# Side-chain recognition between a minibinder and a DUF86 protein

The target was a DUF86 domain-containing protein from Rhizobiaceae: MARDATPALADILEAIELIEKALANKSRDEFQQDQILKLAIQRAIEIISEASKHIPSELLQHAPEIPWRSIRAIGNILRHEYHHIADDVIWDLTQHDLPPLKAAVLTLQKITLNK

The starting binder was a 76-residue miniprotein: SNAGNIPKAFLALRILAEMRESGALEEIESEEQVEAAARANVEKFNREVGGYTEEQLEAIAEVLIHLVRGAFRRRQ

Predicted complex (target, then binder):
Amino acid sequence: MARDATPALADILEAIELIEKALANKSRDEFQQDQILKLAIQRAIEIISEASKHIPSELLQHAPEIPWRSIRAIGNILRHEYHHIADDVIWDLTQHDLPPLKAAVLTLQKITLNK
Amino acid sequence: SNAGNIPKAFLALRILAEMRESGALEEIESEEQVEAAARANVEKFNREVGGYTEEQLEAIAEVLIHLVRGAFRRRQ
Repeated sequence: MARDATPALADILEAIELIEKALANKSRDEFQQDQILKLAIQRAIEIISEASKHIPSELLQHAPEIPWRSIRAIGNILRHEYHHIADDVIWDLTQHDLPPLKAAVLTLQKITLNK
Repeated sequence: SNAGNIPKAFLALRILAEMRESGALEEIESEEQVEAAARANVEKFNREVGGYTEEQLEAIAEVLIHLVRGAFRRRQ
């Protein structure tokens, strides 16, 4: 039975957009010094990781440039190691890794809707 | 940079998770070993997955070195 990817794709997009809004007027330094903001970003990335587990593998083949296996795996490392992960790595993820993921998710949404 | 076209943070975090699971993080005995340990694990990752240029592997390694250094200092 084919899974409906619509909710998972929407959850990922919503989480990315939340991160974008939360960081829109923040410098890296402001991010590093705001513990509540850092926890919110961590939680949003965990949501992305969990939702990605519900996208059918045949759909993921349409965005092979995205490291889906890595994305699915990182929720656990964030929960266990967050206090050890350098803030500049999380910042880099939000600034450089999320935009390509967002573009891929939008593409997958279009594929799902055109069925 | 061109190296920023790949999701280097996602990839480095996966490699960190693999290092934690394999015990490679605990094998690091000094700060001076961090870079070599990180680079060895990027190379191991590339042997298993493949498809990355040397520039891309360097970008992943740069991120991973920061992650491994953080993990090492925390465990001291």

The site was largely helical. The target's Ile71, Ile74, Ile77, Ile85, Val89 and Leu93 formed a hydrophobic surface, accompanied by Pro67 and the charged Arg69, Glu81 and Asp97. The binder met it mainly through helix 1, with further contacts from the preceding loop and helix 3.

All structures and binding effects described here were computed, not measured. Each design made one replacement in the template, the best binder up to that point.

## The start of helix 1 and its leading loop

L11I altered a helix 1 leucine that only grazed the target's Pro67 and Ser70. With L11I in place, the binder was predicted to outperform the starting template. Ile11 packed against Pro67, perhaps because branching nearer the backbone brought nonpolar surface closer to the proline ring. The replacement was kept.

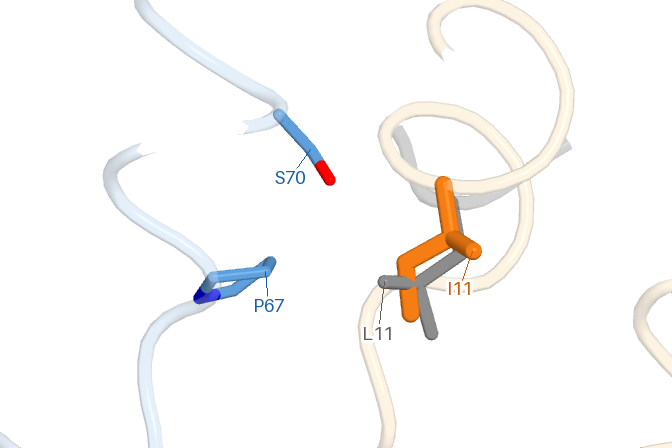
L11I beside target Pro67 and Ser70, with the old side chain gray, the new one orange and target residues blue. Dashes in these pictures mark polar contacts in a single prediction; some don't hold up in repeat predictions, and the text doesn't count them.

N5F replaced a loop asparagine in marginal contact with the target's Pro100. In the model, it likely left complex formation unaffected. Phe5 rested against target His96 and Pro100, but this added packing apparently brought no net benefit, and the template retained Asn5.

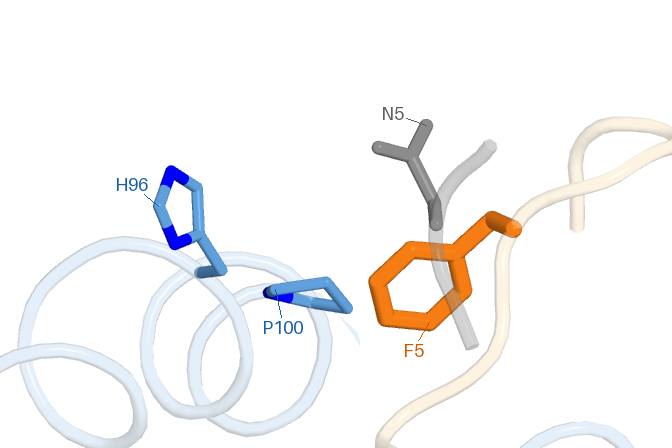
N5F with target His96 and Pro100.

A9H enlarged an alanine that lay against the target's Leu93 and hydrogen-bonded through its backbone to Asp97. The computed result was far tighter binding. His9 preserved both contacts, packed against target Asp92, His96 and Asp97, and added a side-chain hydrogen bond to Asp97. Elsewhere, the binder's His66 gained a hydrogen bond to target Asp88, while its Leu16, Val63 and Leu67 lost some packing. A polar side chain able to reach the Asp97 carboxylate plausibly explained much of the gain. L11I/A9H became the template.

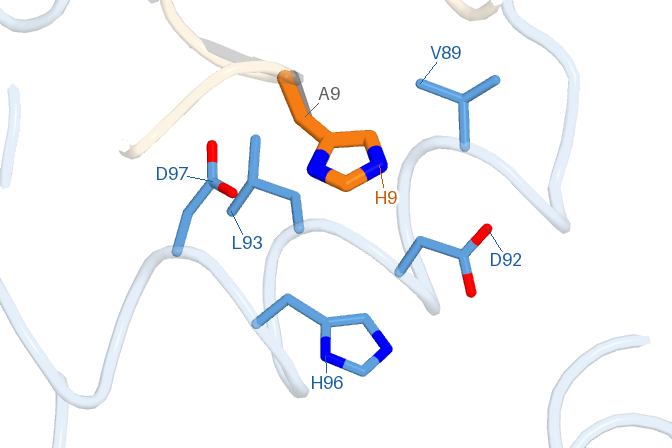
A9H among target Val89, Asp92, Leu93, His96 and Asp97.

N5I returned to the loop asparagine, which now hydrogen-bonded to the backbone of the target's His96. The variant's predicted affinity sank below the template's. Ile5 could not form that bond and merely brushed target Pro100. Asn5 had lacked the bond in the earlier template, which may explain why phenylalanine had been tolerated there.

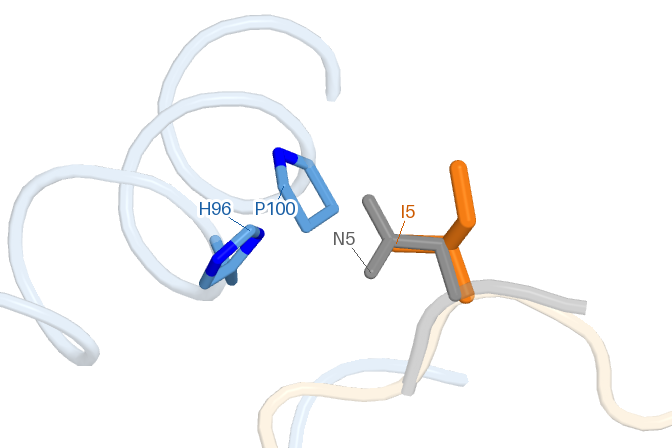
N5I with target His96 and Pro100.

## The hydrophobic center and its margins

F10T shortened a phenylalanine that sat among the target's Ile71, Ile74, Leu93, Asp97 and Leu98, with a backbone hydrogen bond to Asp97. Judged against the template, it conferred greatly diminished binding in the model. Thr10 kept the backbone bond, added another hydrogen bond to Asp97 and touched Ser70, Ile71 and Ile74, but reached neither leucine. The extra bond apparently could not compensate for the loss of a large ring in a nonpolar pocket.

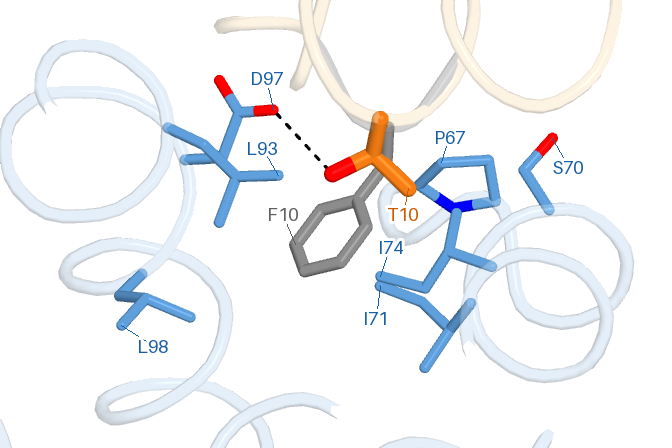
F10T amid target residues including Ser70, Ile71, Ile74, Leu93, Asp97 and Leu98.

N2D placed a negative charge where a loop asparagine had skimmed the target's Pro100. With N2D in place, the binder matched the template in predicted binding. Asp2 made no lasting target contact, suggesting that the position contributed little, and it was not adopted.

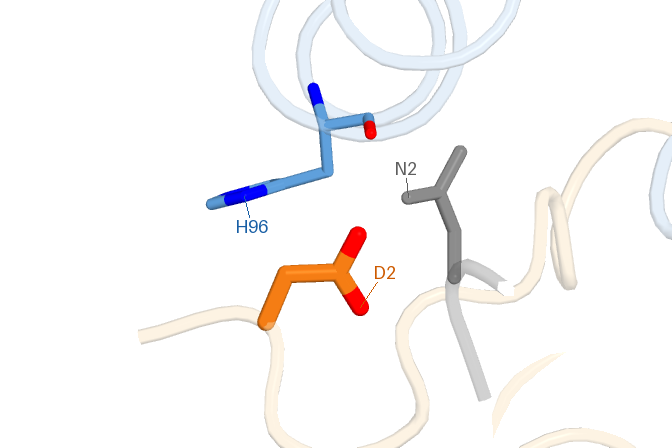
N2D near target His96, with the old binder superimposed on the new pose.

F10K substituted lysine for the ring lodged among the target's Ile71, Ile74, Leu93 and Leu98. It was predicted to disfavor complex formation strongly. The variant could not be placed reliably on the target, so its contacts were unknown. The cost of burying a charged amine among aliphatic side chains was a plausible cause.

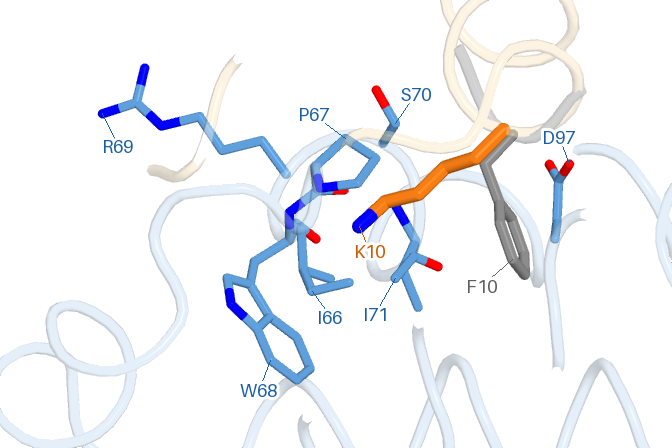
F10K laid onto the earlier design's pose, with target residues including Pro67, Ser70, Ile71 and Asp97.

H9F exchanged the histidine that packed along the target's Asp92, Leu93, His96 and Asp97 and hydrogen-bonded to the last of these. By prediction, it left the binder holding the target less tightly. Phe9 retained the packing and the backbone bond, and the binder's Lys8 gained contacts with target His96 and Asp97, but the side-chain hydrogen bond vanished. Histidine's polarity therefore seemed to supply something that a ring alone could not.

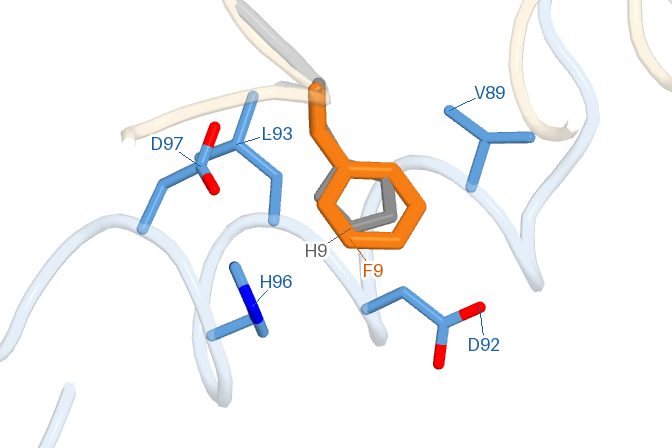
H9F among target Val89, Asp92, Leu93, His96 and Asp97.

S1Y changed the binder's first residue, which had no persistent contact with the target. The variant's computed affinity fell below the template's. Tyr1 found no steady partner either, so the contacts did not explain the loss.

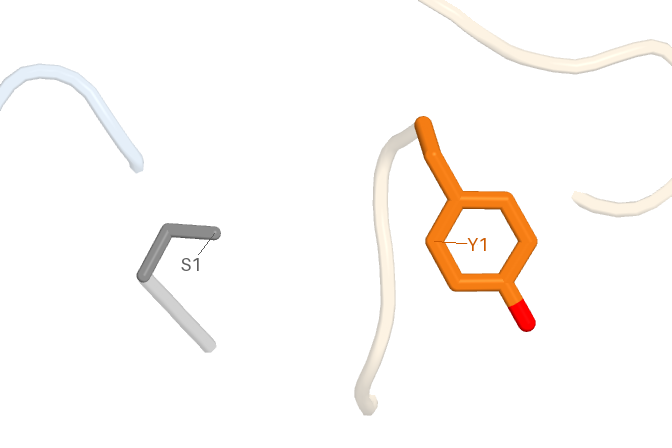
S1Y with the old binder superimposed on the new pose and no target residue near enough to draw.

R74S trimmed a helix 3 arginine that lay against the target's His84 and hydrogen-bonded to its backbone and side chain. Relative to the template, it conferred no appreciable change in modelled binding. Ser74 kept the packing and the bond to the His84 side chain, while the binder's Phe10 gained contact with target Leu101, and its Leu16 and Arg20 with Ile77. These gains may have offset the lost backbone bond. Arg74 stayed in the template.

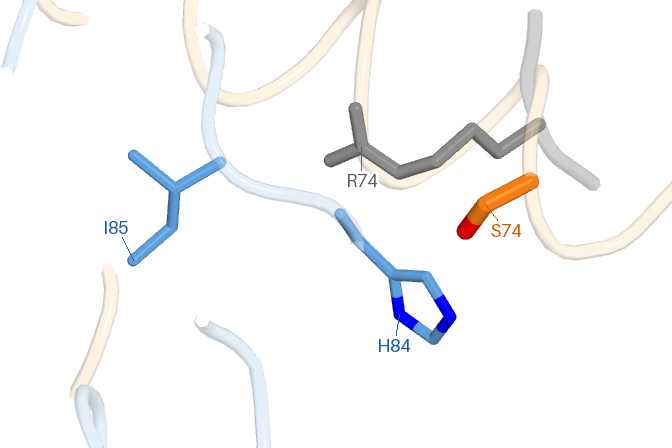
R74S beside target His84 and Ile85.

F10Q put a neutral amide in place of the ring that spanned the target's isoleucine and leucine cluster. With F10Q in place, the binder was predicted to underperform the template by a wide margin. No trustworthy bound arrangement emerged. Taken with threonine and lysine, glutamine suggested that the pocket needed nonpolar bulk, and that avoiding charge was not enough.

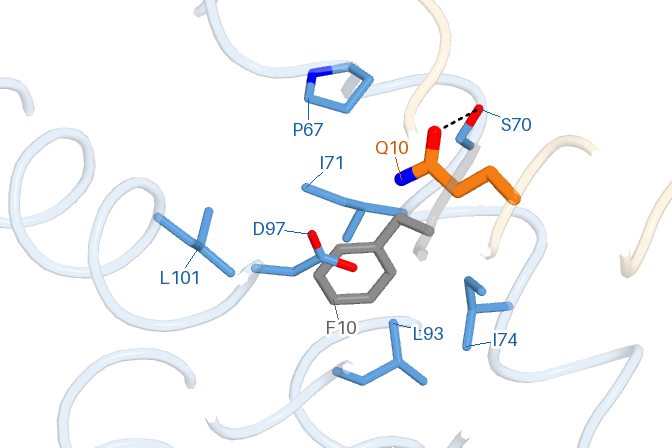
F10Q with target residues including Ile71, Ile74, Leu93, Asp97 and Leu101.

## Along the face of helix 1

R14G removed an arginine side chain that leaned on the target's Arg69 and Ser70. In the model, it strongly favored complex formation. Gly14 made only glancing contact with target Ser70, Ala73 and Ile74, yet other binder residues gained packing: Phe10 against Leu101, Leu16 against Ile77 and Ala17 against Ala73. Removing a bulky cation beside Arg69 probably relieved crowding and repulsion, letting the helix settle despite glycine's low helical propensity. L11I/A9H/R14G became the template.

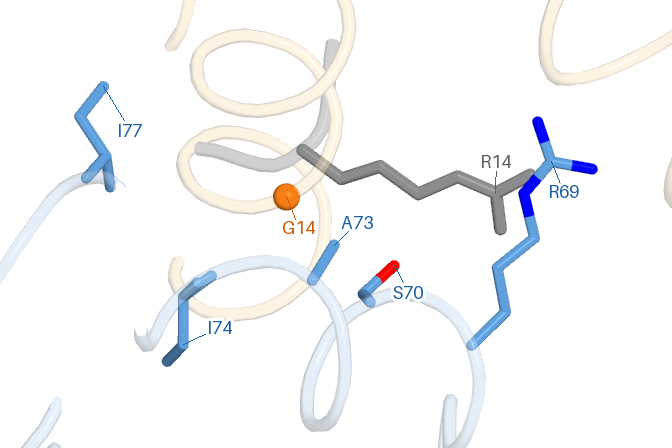
R14G facing target Arg69, Ser70, Ala73, Ile74 and Ile77.

L16Y replaced a leucine resting on the target's Ile77. The binder was expected to hold the target about as tightly as before. Tyr16 maintained that contact and hydrogen-bonded to target Glu81, while the binder's Glu48 lost its packing against Arg69. That loss, or competition from water, may have cancelled the new bond's value. The template was unchanged.

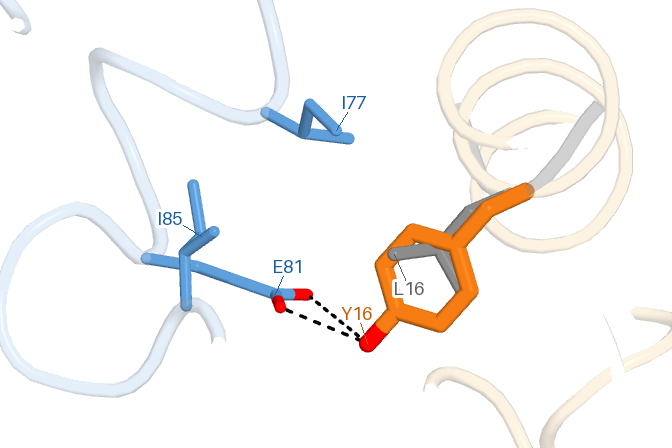
L16Y with target Ile77, Glu81 and Ile85.

H9N altered the histidine that now touched the target's Val89 as well as Asp92, Leu93, His96 and Asp97. The variant's predicted affinity stayed level with the template's. Asn9 gave up the His96 contact but kept both hydrogen bonds to Asp97. This supported the inference that the side-chain bond, unavailable to alanine and phenylalanine, mattered more than the ring. His9 was retained.

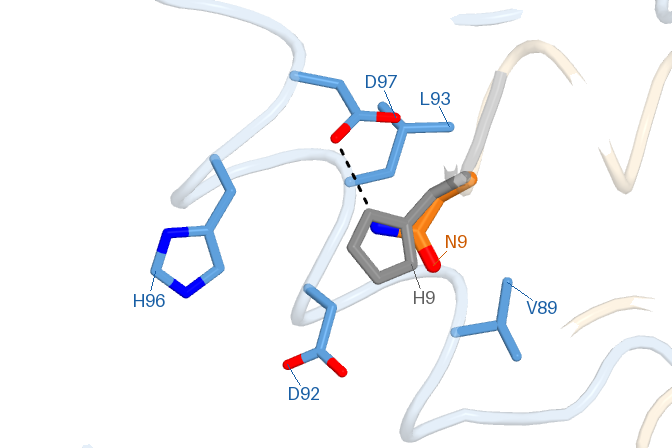
H9N among target Val89, Asp92, Leu93, His96 and Asp97.

## Helix 3 and the neighboring edge of helix 1

H66I replaced a helix 3 histidine that touched the target's Ala86 and Asp88 and hydrogen-bonded to the latter. Judged against the template, it conferred essentially no change in computed binding. Ile66 lost the bond and only grazed target Ala86 and Val89. The bond thus seemed dispensable, as polar contacts near solvent often are, although the template kept His66.

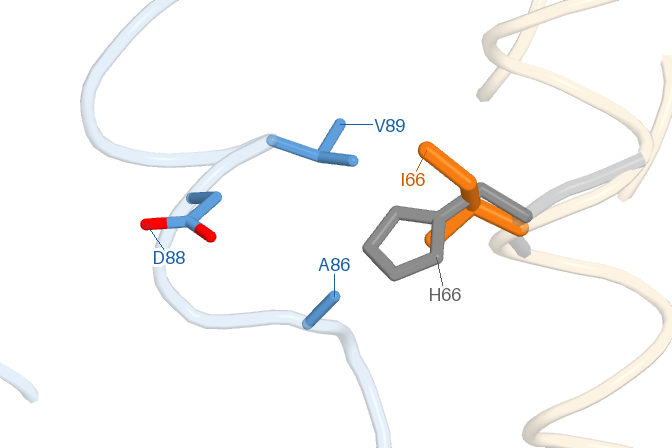
H66I beside target Ala86, Asp88 and Val89.

L16M introduced a flexible, unbranched side chain where leucine met the target's Ile77. With L16M in place, the binder matched the template's predicted binding. Met16 covered the same residue, as leucine and tyrosine had, so the contact appeared tolerant of shape. Leu16 remained.

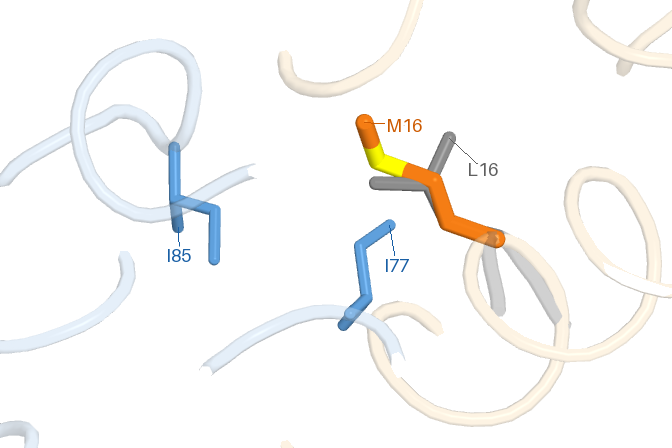
L16M with target Ile77 and Ile85.

L67Y enlarged a helix 3 leucine in contact with the target's Val89. According to the model, it likely disfavored complex formation. Tyr67 still reached Val89, but the binder's His9 and Val63 no longer did, and its His66 lost packing against target Asp88. The larger ring may have wedged these neighbors away from the target.

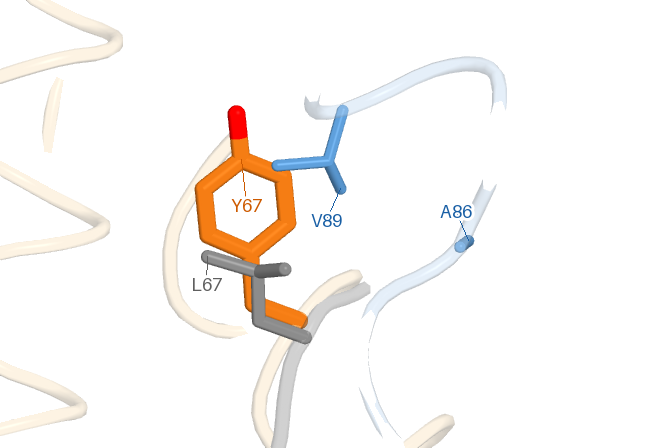
L67Y beside target Ala86 and Val89.

## The interface as a whole

The best design, L11I/A9H/R14G, had a confidently modelled interface and far better predicted binding than the start: SNAGNIPKHFIALGILAEMRESGALEEIESEEQVEAAARANVEKFNREVGGYTEEQLEAIAEVLIHLVRGAFRRRQ

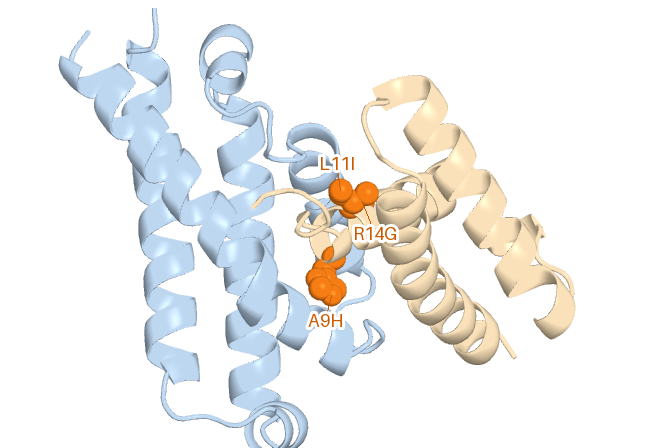
The final complex, with the target pale blue, the binder pale orange and side chains that differ from the start as orange spheres.

The predictions favored a binder anchored by two adjacent residues of helix 1. Position 10 called for a large nonpolar side chain, here phenylalanine, among the target's Ile71, Ile74, Leu93, Leu98 and Leu101. Position 9 called for a hydrogen-bonding partner for target Asp97, either histidine or asparagine. Isoleucine was preferred to leucine at position 11, and glycine greatly preferred to arginine at 14, beside the target's Arg69. In the final model, that arginine formed salt bridges with the binder's Glu18 and Glu48.

Around this core, binder position 16 accepted leucine, methionine or tyrosine, and positions 2, 66 and 74 each tolerated the one alternative tried. The predictions argued against small or polar residues at 10, a bulky cation at 14, tyrosine in place of leucine at 67, and giving up the hydrogen bonds made by the side chains at 5 and 9.